# Side-chain changes in a nanobody against an Ig-like domain

The target is an Ig-like domain-containing protein, and the sequence used here may represent a single domain of it. The binding site lies mainly across its strands and extends into neighboring loops, presenting many small or polar side chains.

Target sequence: MAKTAKQRKRSMAGFVGANGGTPLAPENSAAPEVTGTAQVGEELTASAGTWTGRPAPSLSYQWNRDGEPISGATANTYEPIEDDVGSPLTVTVTAANWSGTAAETSDPTANVAAAA

The binder is a 126-residue nanobody (VHH) with this starting sequence: QVQLVESGGGLVQPGGSLRLSCAASGSTYHLLASGWYRQAPGKQRELVAHIITNGIAPYADSVKGRFTISRDNAKNTVYLQMNSLKPEDTAVYYCNEMRYKILNVSSGRFEIYDSWGQGTQVTVSS

This is the structural model for those sequences.
């Protein structure tokens, strides 16, 4: 039973792609990563990971506190707040193009520390 | 387990409008994206529009300017407003949702699910 379900919208079978490539749904080949110090007041940065797709997919971000989405935290950066203290953070990156969507979640940070 | 129910299809004259709805129920998984696809007889299923939770809404070139996707998060429902309909828009329209759940934060285990409705017929004909 799959623990991570990869979304597969299209395959190359049955297509004749000639004019700049066959449309391809997004696929991840390297996961997103979070860098920075997991501490209130310190900025974290999400790398998007590596995505294929044709046309090149649009990317979006959702930060999670202890596995639950943080409302409004949709930039590629996030500054932890007091409510984050004691929780690990992750980021989920969604890739979308005309052929489909896919998503991948980062490994967790350390538990967020209080402000220095 | 998300259940998706489409409604709002039907028969309409060229130039007319329809509004499709897709209501989602029964899920503890968090939404990432909603979308509409369509499949005409003898054709492969094709994307019509997406809407991502941050509001970005890409459209297929064939429907830009005529179709609008939107989402009411309080009702857990995605809509497709279809204006200036053409015979070429005739198809079964399916809604799709992508959702996630982080199963174990310490290990980083997560699931991403792709859910589909059963479809609603849109026929554009004189």
């Amino acid at each position: 039973m799959a623990k991570t379900a990869k979304q597969r919208k299209r395959s190359m079978a049955g297509f004749v792609g000639a004019n700049g490539g066959t449309p391809l749904a997004p696929e991840n080949s390297a996961a997103p990563e979070v860098t920075g110090t997991a501490q209130v007041g310190e900025e974290l940065t999400a790398s998007a990971g590596t995505w294929t797709g044709r046309p090149a997919p649009s990317l979006s971000y959702q930060w999670n506190r202890d596995g639950e989405p943080i409302s409004g935290a949709t930039a590629n950066t996030y500054e932890p707040i007091e409510d984050d203290v004691g929780s690990p953070l992750t980021v989920t990156v969604t890739a979308a193009n005309w052929s489909g969507t896919a998503a991948e979640t980062s490994d967790p940070t350390a538990n967020v520390a209080a402000a220095a | 387990q998300v259940q998706l129910v489409e409604s709002g299809g039907g028969l309409v004259q060229p130039g007319g409008s329809l509004r499709l709805s897709c209501a989602a129920s029964g899920s503890t998984y968090h939404l990432l994206a909603s979308g509409w696809y369509r499949q005409a007889p003898g054709k492969q299923r094709e994307l019509v529009a997406h809407i991502i939770t941050n509001g970005i809404a890409p459209y297929a070139d064939s429907v830009k300017g005529r179709f609008t996707i939107s989402r009411d998060n309080a009702k857990n429902t995605v809509y497709l407003q279809m204006n200036s309909l053409k015979p070429e828009d005739t198809a079964v329209y399916y809604c799709n949702e992508m959702r996630y759940k982080i199963l174990n934060v310490s290990s980083g285990r997560f699931e991403i699910y792709d859910s589909w409705g059963q479809g609603t017929q849109v026929t554009v004909s004189s």

All structures and binding outcomes described here are computed, not measured. Residues are numbered sequentially along each chain, without an antibody numbering scheme.

In the starting model, the binder's CDR1 meets target E68, P69 and T92, CDR2 meets target A96, G100 and T101, and framework L47 rests on target W98. CDR3 reaches from the target's T101–T105 strand to its N64, D66, G67 and P88. Each mutant is built from and compared with the template, meaning the best design up to that point.

## CDR1 contacts

For A33Y, the predicted binding verdict is favorable. The original alanine only grazes target T101, whereas tyrosine lies against both A96 and T101, probably because its ring reaches surface that a methyl group cannot. The binder also shifts, so that its T53 gains a hydrogen bond to the backbone of target Y61 and its H50 loses contact with target T101. This mutant becomes the template.

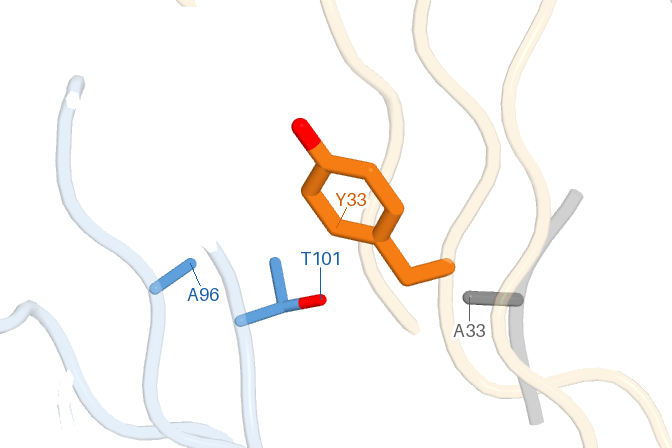
A33Y is shown with the old side chain in gray, the new one in orange, and target A96 and T101 in blue. Dashes in these pictures mark polar contacts in a single prediction; only those that persist from model to model count as bonds in the text.

According to the prediction, H30L makes the binder much worse at holding the target. Histidine hydrogen-bonds to target E68 and rests against P69, while the leucine mutant has no reliable bound model. Leucine offers no polar group to the glutamate, which plausibly accounts for the loss. H30 stays.

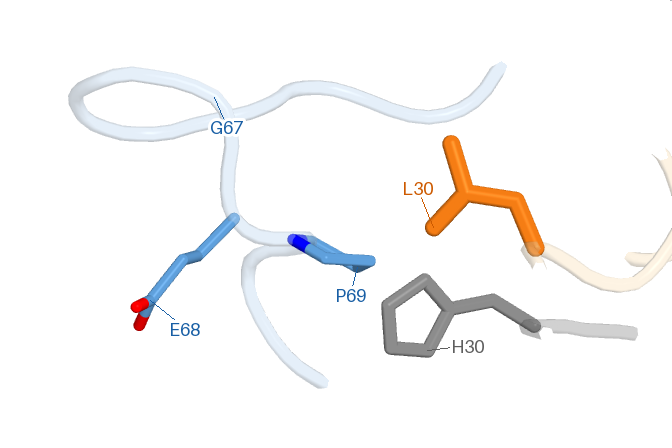
H30L is shown beside target G67, E68 and P69.

## CDR3 and CDR2 across the strands and loops

For the I102V mutant, binding is expected to be far weaker than the template's. In CDR3, the isoleucine contacts target N64, G67 and T105, but with valine the binder cannot be placed with confidence. The extra carbon may be needed to span these residues, although the contacts do not explain so large an effect. The change is dropped.

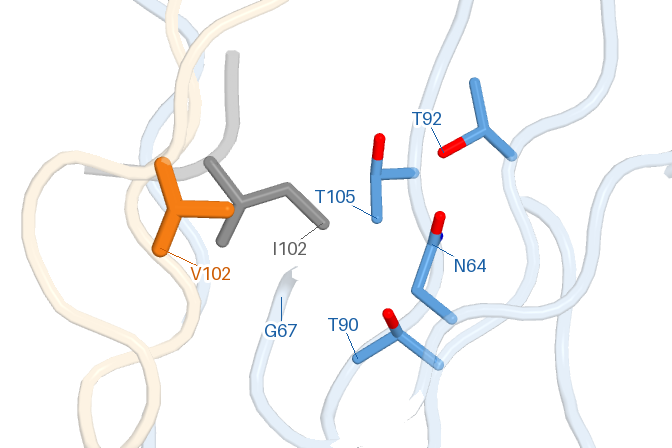
I102V is shown among target N64, G67, T90, T92 and T105.

The binder bearing T53F is predicted to stick to the target less well than the template. This CDR2 threonine hydrogen-bonds to the backbone of target Y61 and touches T74. Phenylalanine keeps T74 and adds Q62, but cannot form that bond. The binder also moves, bringing its R109 against target A2 and taking its Y33 off target A96. The new contacts apparently fail to repay the lost ones, and T53 is retained.

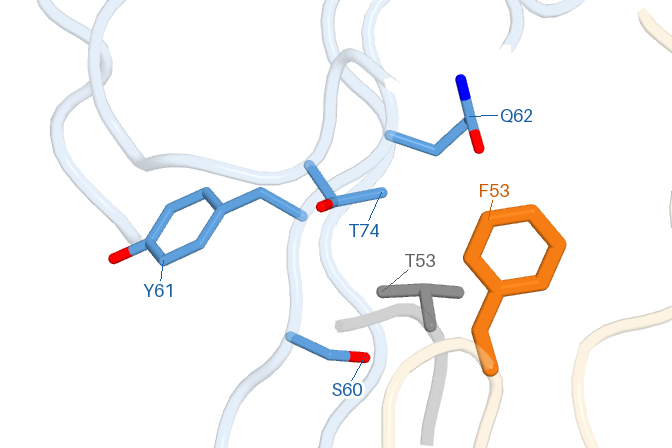
T53F is shown with target S60, Y61, Q62 and T74.

As a result of E111D, predicted affinity is essentially neither gained nor lost. The CDR3 glutamate brushes target Q7, and the shorter aspartate brushes K6, while binder F110 picks up target A5. Keeping the charge at such a light contact seems to matter little either way. The template is unchanged.

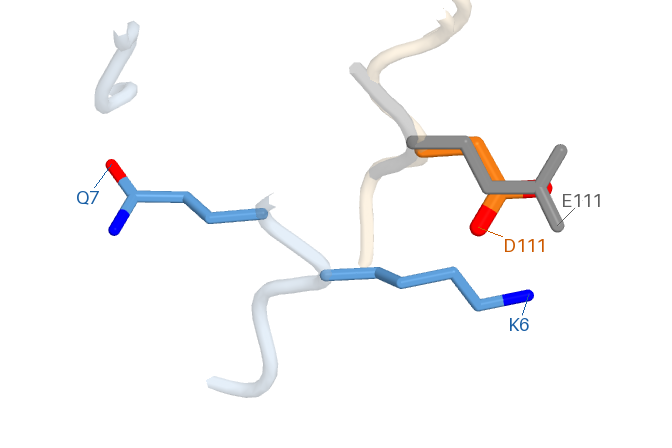
E111D is shown near target K6 and Q7.

The computed verdict on S106R is neutral. Serine at this CDR3 position scarcely reaches target P108, whereas arginine lies against P88 and hydrogen-bonds to N111. Binder T53 also gains a hydrogen bond to target S60. The cost of ordering and partly desolvating a long, charged side chain may cancel these additions. The change is not carried forward.

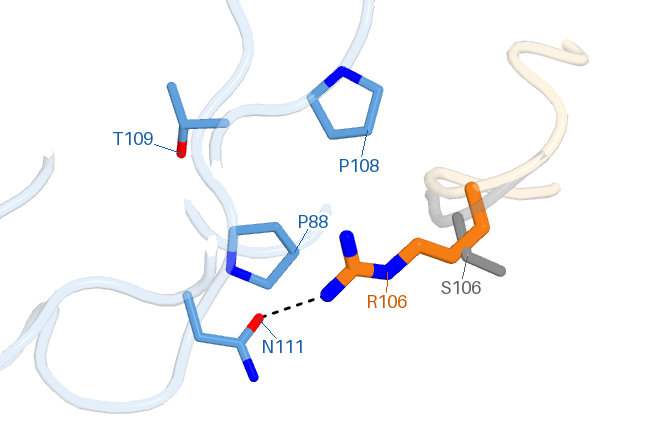
S106R is shown with target P88, P108, T109 and N111.

In the prediction, N54F leaves the binder about as good at holding the target as before. The CDR2 asparagine makes only glancing contact with target T74, and phenylalanine covers both S60 and T74. However, neighboring binder T53 loses its hydrogen bond to the backbone of target Y61, which suggests an even trade. The template keeps N54.

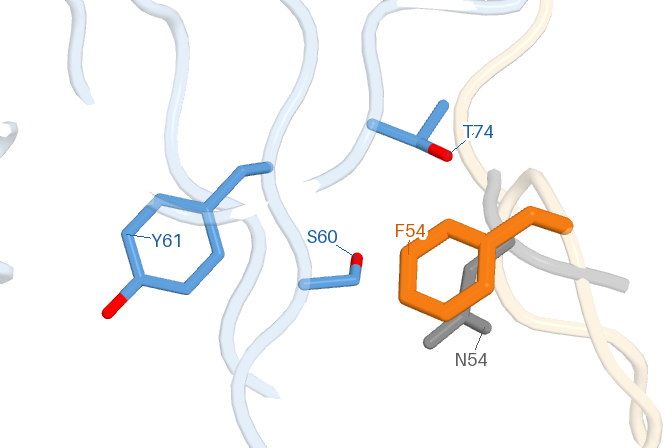
N54F is shown beside target S60, Y61 and T74.

With I52L, binding is expected to be stronger than the template's. In the template, this CDR2 isoleucine sits against target S60, and leucine does the same. The binder shifts, however, and its F110 gains contact with target K3. Leucine branches farther from the backbone and may let the binder settle more comfortably, though the local contacts alone do not explain the gain. The template now carries A33Y and I52L.

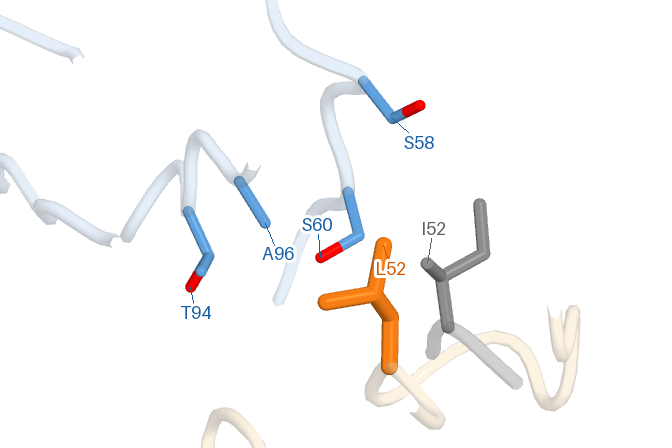
I52L is shown with target S58, S60, T94 and A96.

## CDR3 around target N64 and D66

The binder bearing Y100W is modelled as sticking far less well than the template. Tyrosine both lies against target N64 and hydrogen-bonds to it, while the tryptophan mutant yields no dependable bound arrangement. Tryptophan is bulkier and carries its hydrogen-bond donor in a different place, so aromatic character alone appears insufficient. The change is discarded.

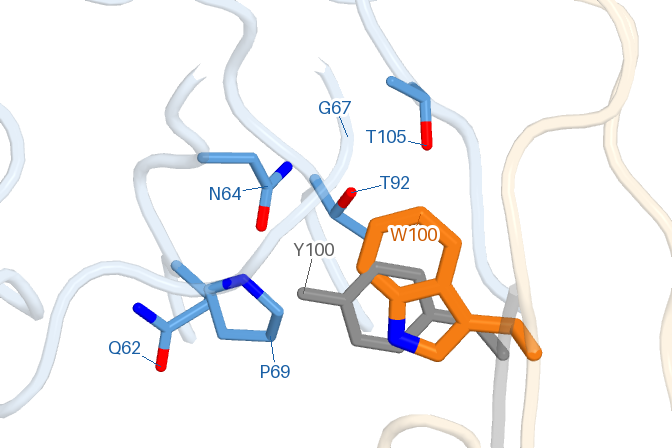
Y100W is shown among target Q62, N64, G67, P69, T92 and T105.

As a result of Y100L, much of the predicted affinity is lost. Again, the complex cannot be modelled with confidence. Leucine is shorter than tyrosine and has no way to replace the side-chain hydrogen bond to target N64. Taken with the tryptophan result, this suggests that the site depends on tyrosine's combination of ring size and hydroxyl placement. Y100 remains.

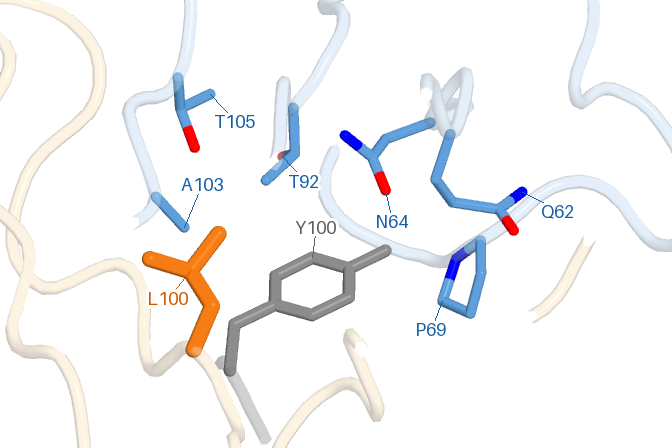
Y100L is laid onto the earlier design's pose, with target Q62, N64, P69, T92, A103 and T105.

For V105L, the predicted verdict is unfavorable. Valine nestles against target D66, P88 and P108, while leucine keeps D66 and P88 but loses P108. The compact valine probably fits these loop prolines better, showing that a larger side chain need not make more contact. The template keeps V105.

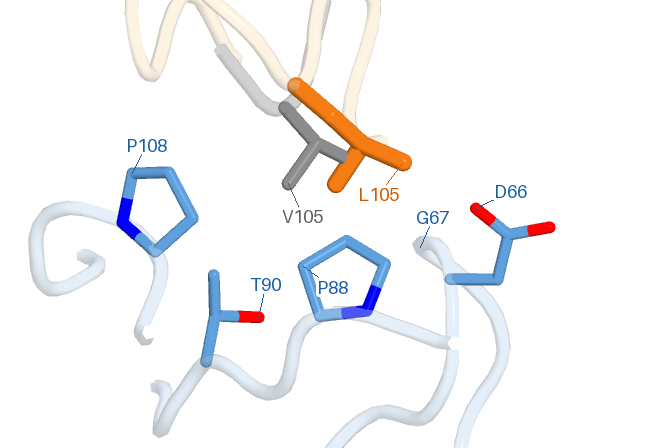
V105L is shown with target D66, G67, P88, T90 and P108.

## CDR3 along and beside the target's T101–T105 strand

According to the prediction, I112W makes the binder far worse at holding the target. The isoleucine lightly touches target A103 and the N-terminal stretch from A5 to R8. No trustworthy placement emerges for the tryptophan mutant, possibly because the indole is too large for the space between these segments. The change is set aside.

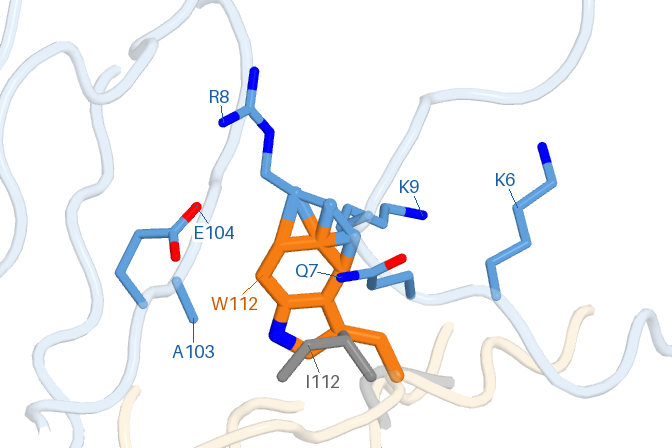
I112W is shown among target K6, Q7, R8, K9, A103 and E104.

For the I112G mutant, expected binding is much weaker than the template's. Glycine removes the side chain that skims target A5–R8 and A103, and the bound arrangement is again uncertain. An unfilled space or a more flexible backbone could be responsible, so light contact does not necessarily mark a residue as dispensable. I112 stays.

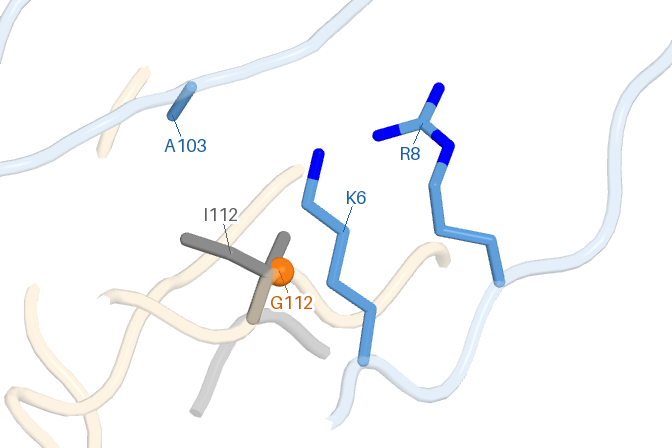
I112G is laid onto the earlier design's pose, with target K6, R8 and A103.

The binder bearing M98L is predicted to stick to the target better than the template. Methionine and leucine both rest on target T101 and A102, so the contacts do not reveal the reason. One possibility is that leucine, with fewer rotatable bonds, covers the same patch while giving up less freedom. M98L joins A33Y and I52L in the template.

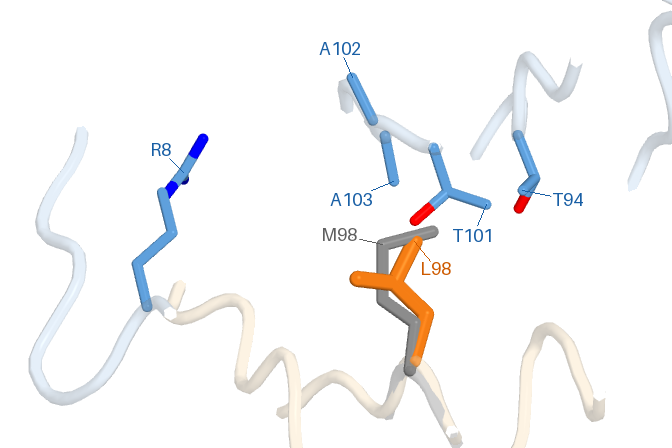
M98L is shown with target R8, T94, T101, A102 and A103.

With I112L, computed affinity is neither appreciably gained nor lost. In the current template, binder I112 sits squarely against target A103, and leucine preserves that contact. Elsewhere, binder T53 gains a hydrogen bond to target S60, while binder L98 loses target T101. An aliphatic side chain of the same size seems to serve equally well, and the template is left as it is.

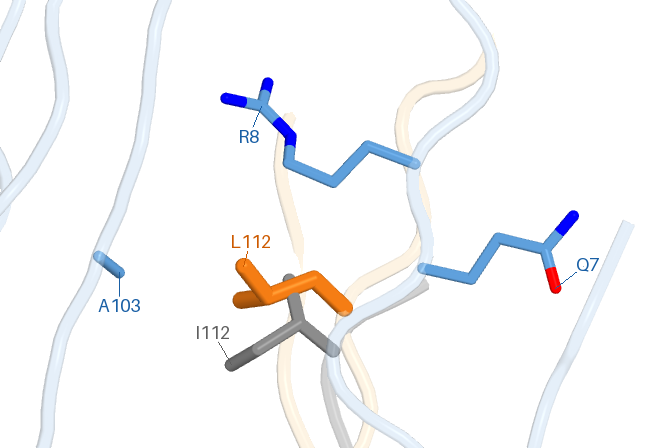
I112L is shown near target Q7, R8 and A103.

Turning to L98Y, the modelled verdict is unfavorable. Leucine contacts target T101 and A102, but tyrosine retains only T101, and binder Y100 loses its contact with target T92. The rigid ring may fit this patch less well than an aliphatic chain and disturb the neighboring part of CDR3. L98 is kept.

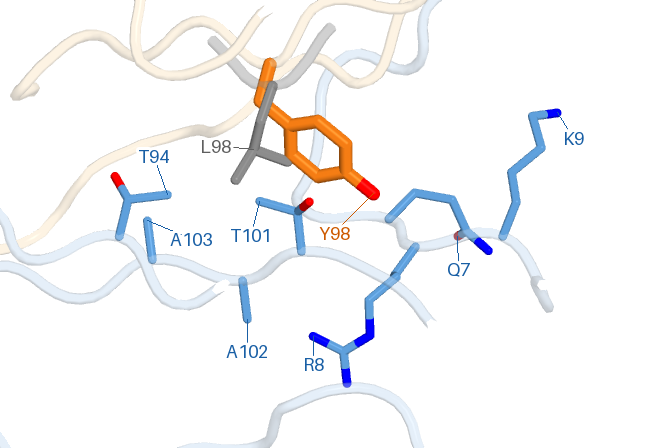
L98Y is shown among target Q7, R8, K9, T94, T101, A102 and A103.

The prediction is that I102S makes the binder worse at holding the target. Isoleucine in this template touches target N64 and G67, whereas serine reaches only G67. Binder Y100 also loses target T92, and binder V105 loses target P108. As with valine, a shorter side chain fares worse, suggesting that isoleucine's full bulk helps seat this stretch of CDR3. The change is not adopted.

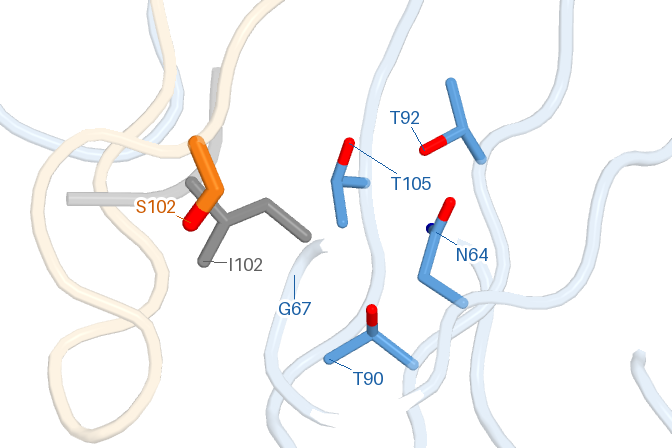
I102S is shown with target N64, G67, T90, T92 and T105.

For the I112V mutant, binding is expected to be on par with the template's. Valine only grazes target A103, where isoleucine makes fuller contact, and binder framework Q44 gains a hydrogen bond to the backbone of target G14. The position appears to accept branched aliphatic residues of moderate size, in contrast to glycine or tryptophan. The template keeps I112.

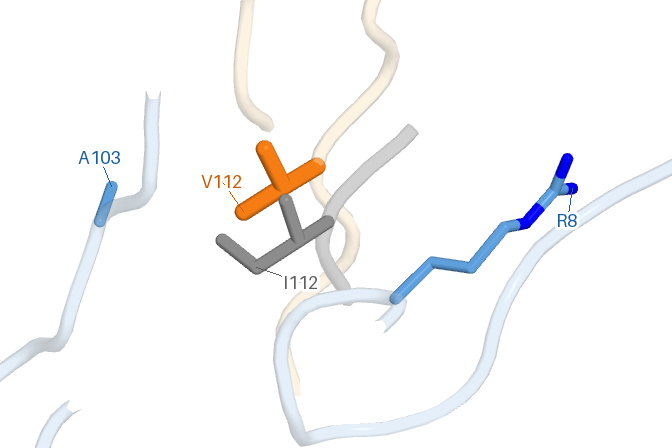
I112V is shown beside target R8 and A103.

## The assembled interface

The best design overall combines A33Y, I52L and M98L. Its predicted binding is far better than that of the starting nanobody, and its interface is modelled with confidence.

Final sequence: QVQLVESGGGLVQPGGSLRLSCAASGSTYHLLYSGWYRQAPGKQRELVAHILTNGIAPYADSVKGRFTISRDNAKNTVYLQMNSLKPEDTAVYYCNELRYKILNVSSGRFEIYDSWGQGTQVTVSS

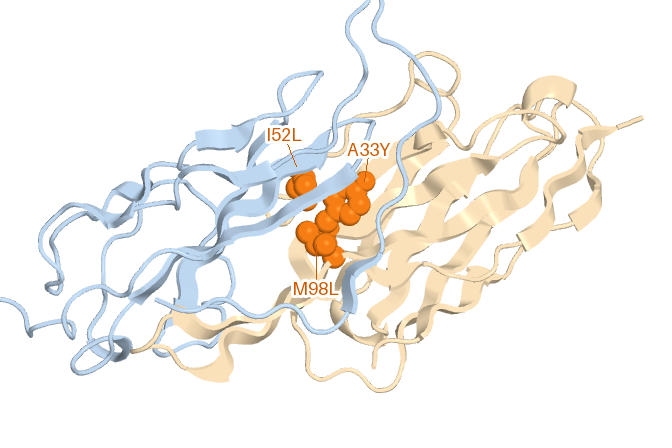
The whole final complex is shown with the target in pale blue, the binder in pale orange, and the side chains changed by A33Y, I52L and M98L as orange spheres.

The predictions favor a binder that pairs well-placed hydrogen bonds with closely sized nonpolar side chains. The polar pairings to preserve are binder H30 with target E68, binder Y100 with target N64 and, less strictly, binder T53 with the backbone of target Y61. Tyrosine is preferred over alanine at binder position 33, where it covers target A96 and T101. Among the residues tried, leucine does best at binder positions 52 and 98, isoleucine at 102 and valine at 105, while 112 accepts isoleucine, leucine or valine.

In the final model, binder L32 and L47 rest on target T92 and W98, respectively. Binder F110, E111, Y113, D114 and W116 line the target's N-terminal segment, with a backbone hydrogen bond from F110 to target T4 and a salt bridge from E111 to target K6. Of these binder positions, only 111 is varied, and aspartate is neutral there on an earlier template.

The predictions disfavor the tested replacements of binder H30 and Y100, shortening I102, lengthening V105, removing the side chain at 112, and placing large aromatic rings at 53, 98 or 112. Extra contacts from binder positions 54 and 106 bring no expected benefit, so the fit of a side chain appears to matter more on this target than how much surface it touches.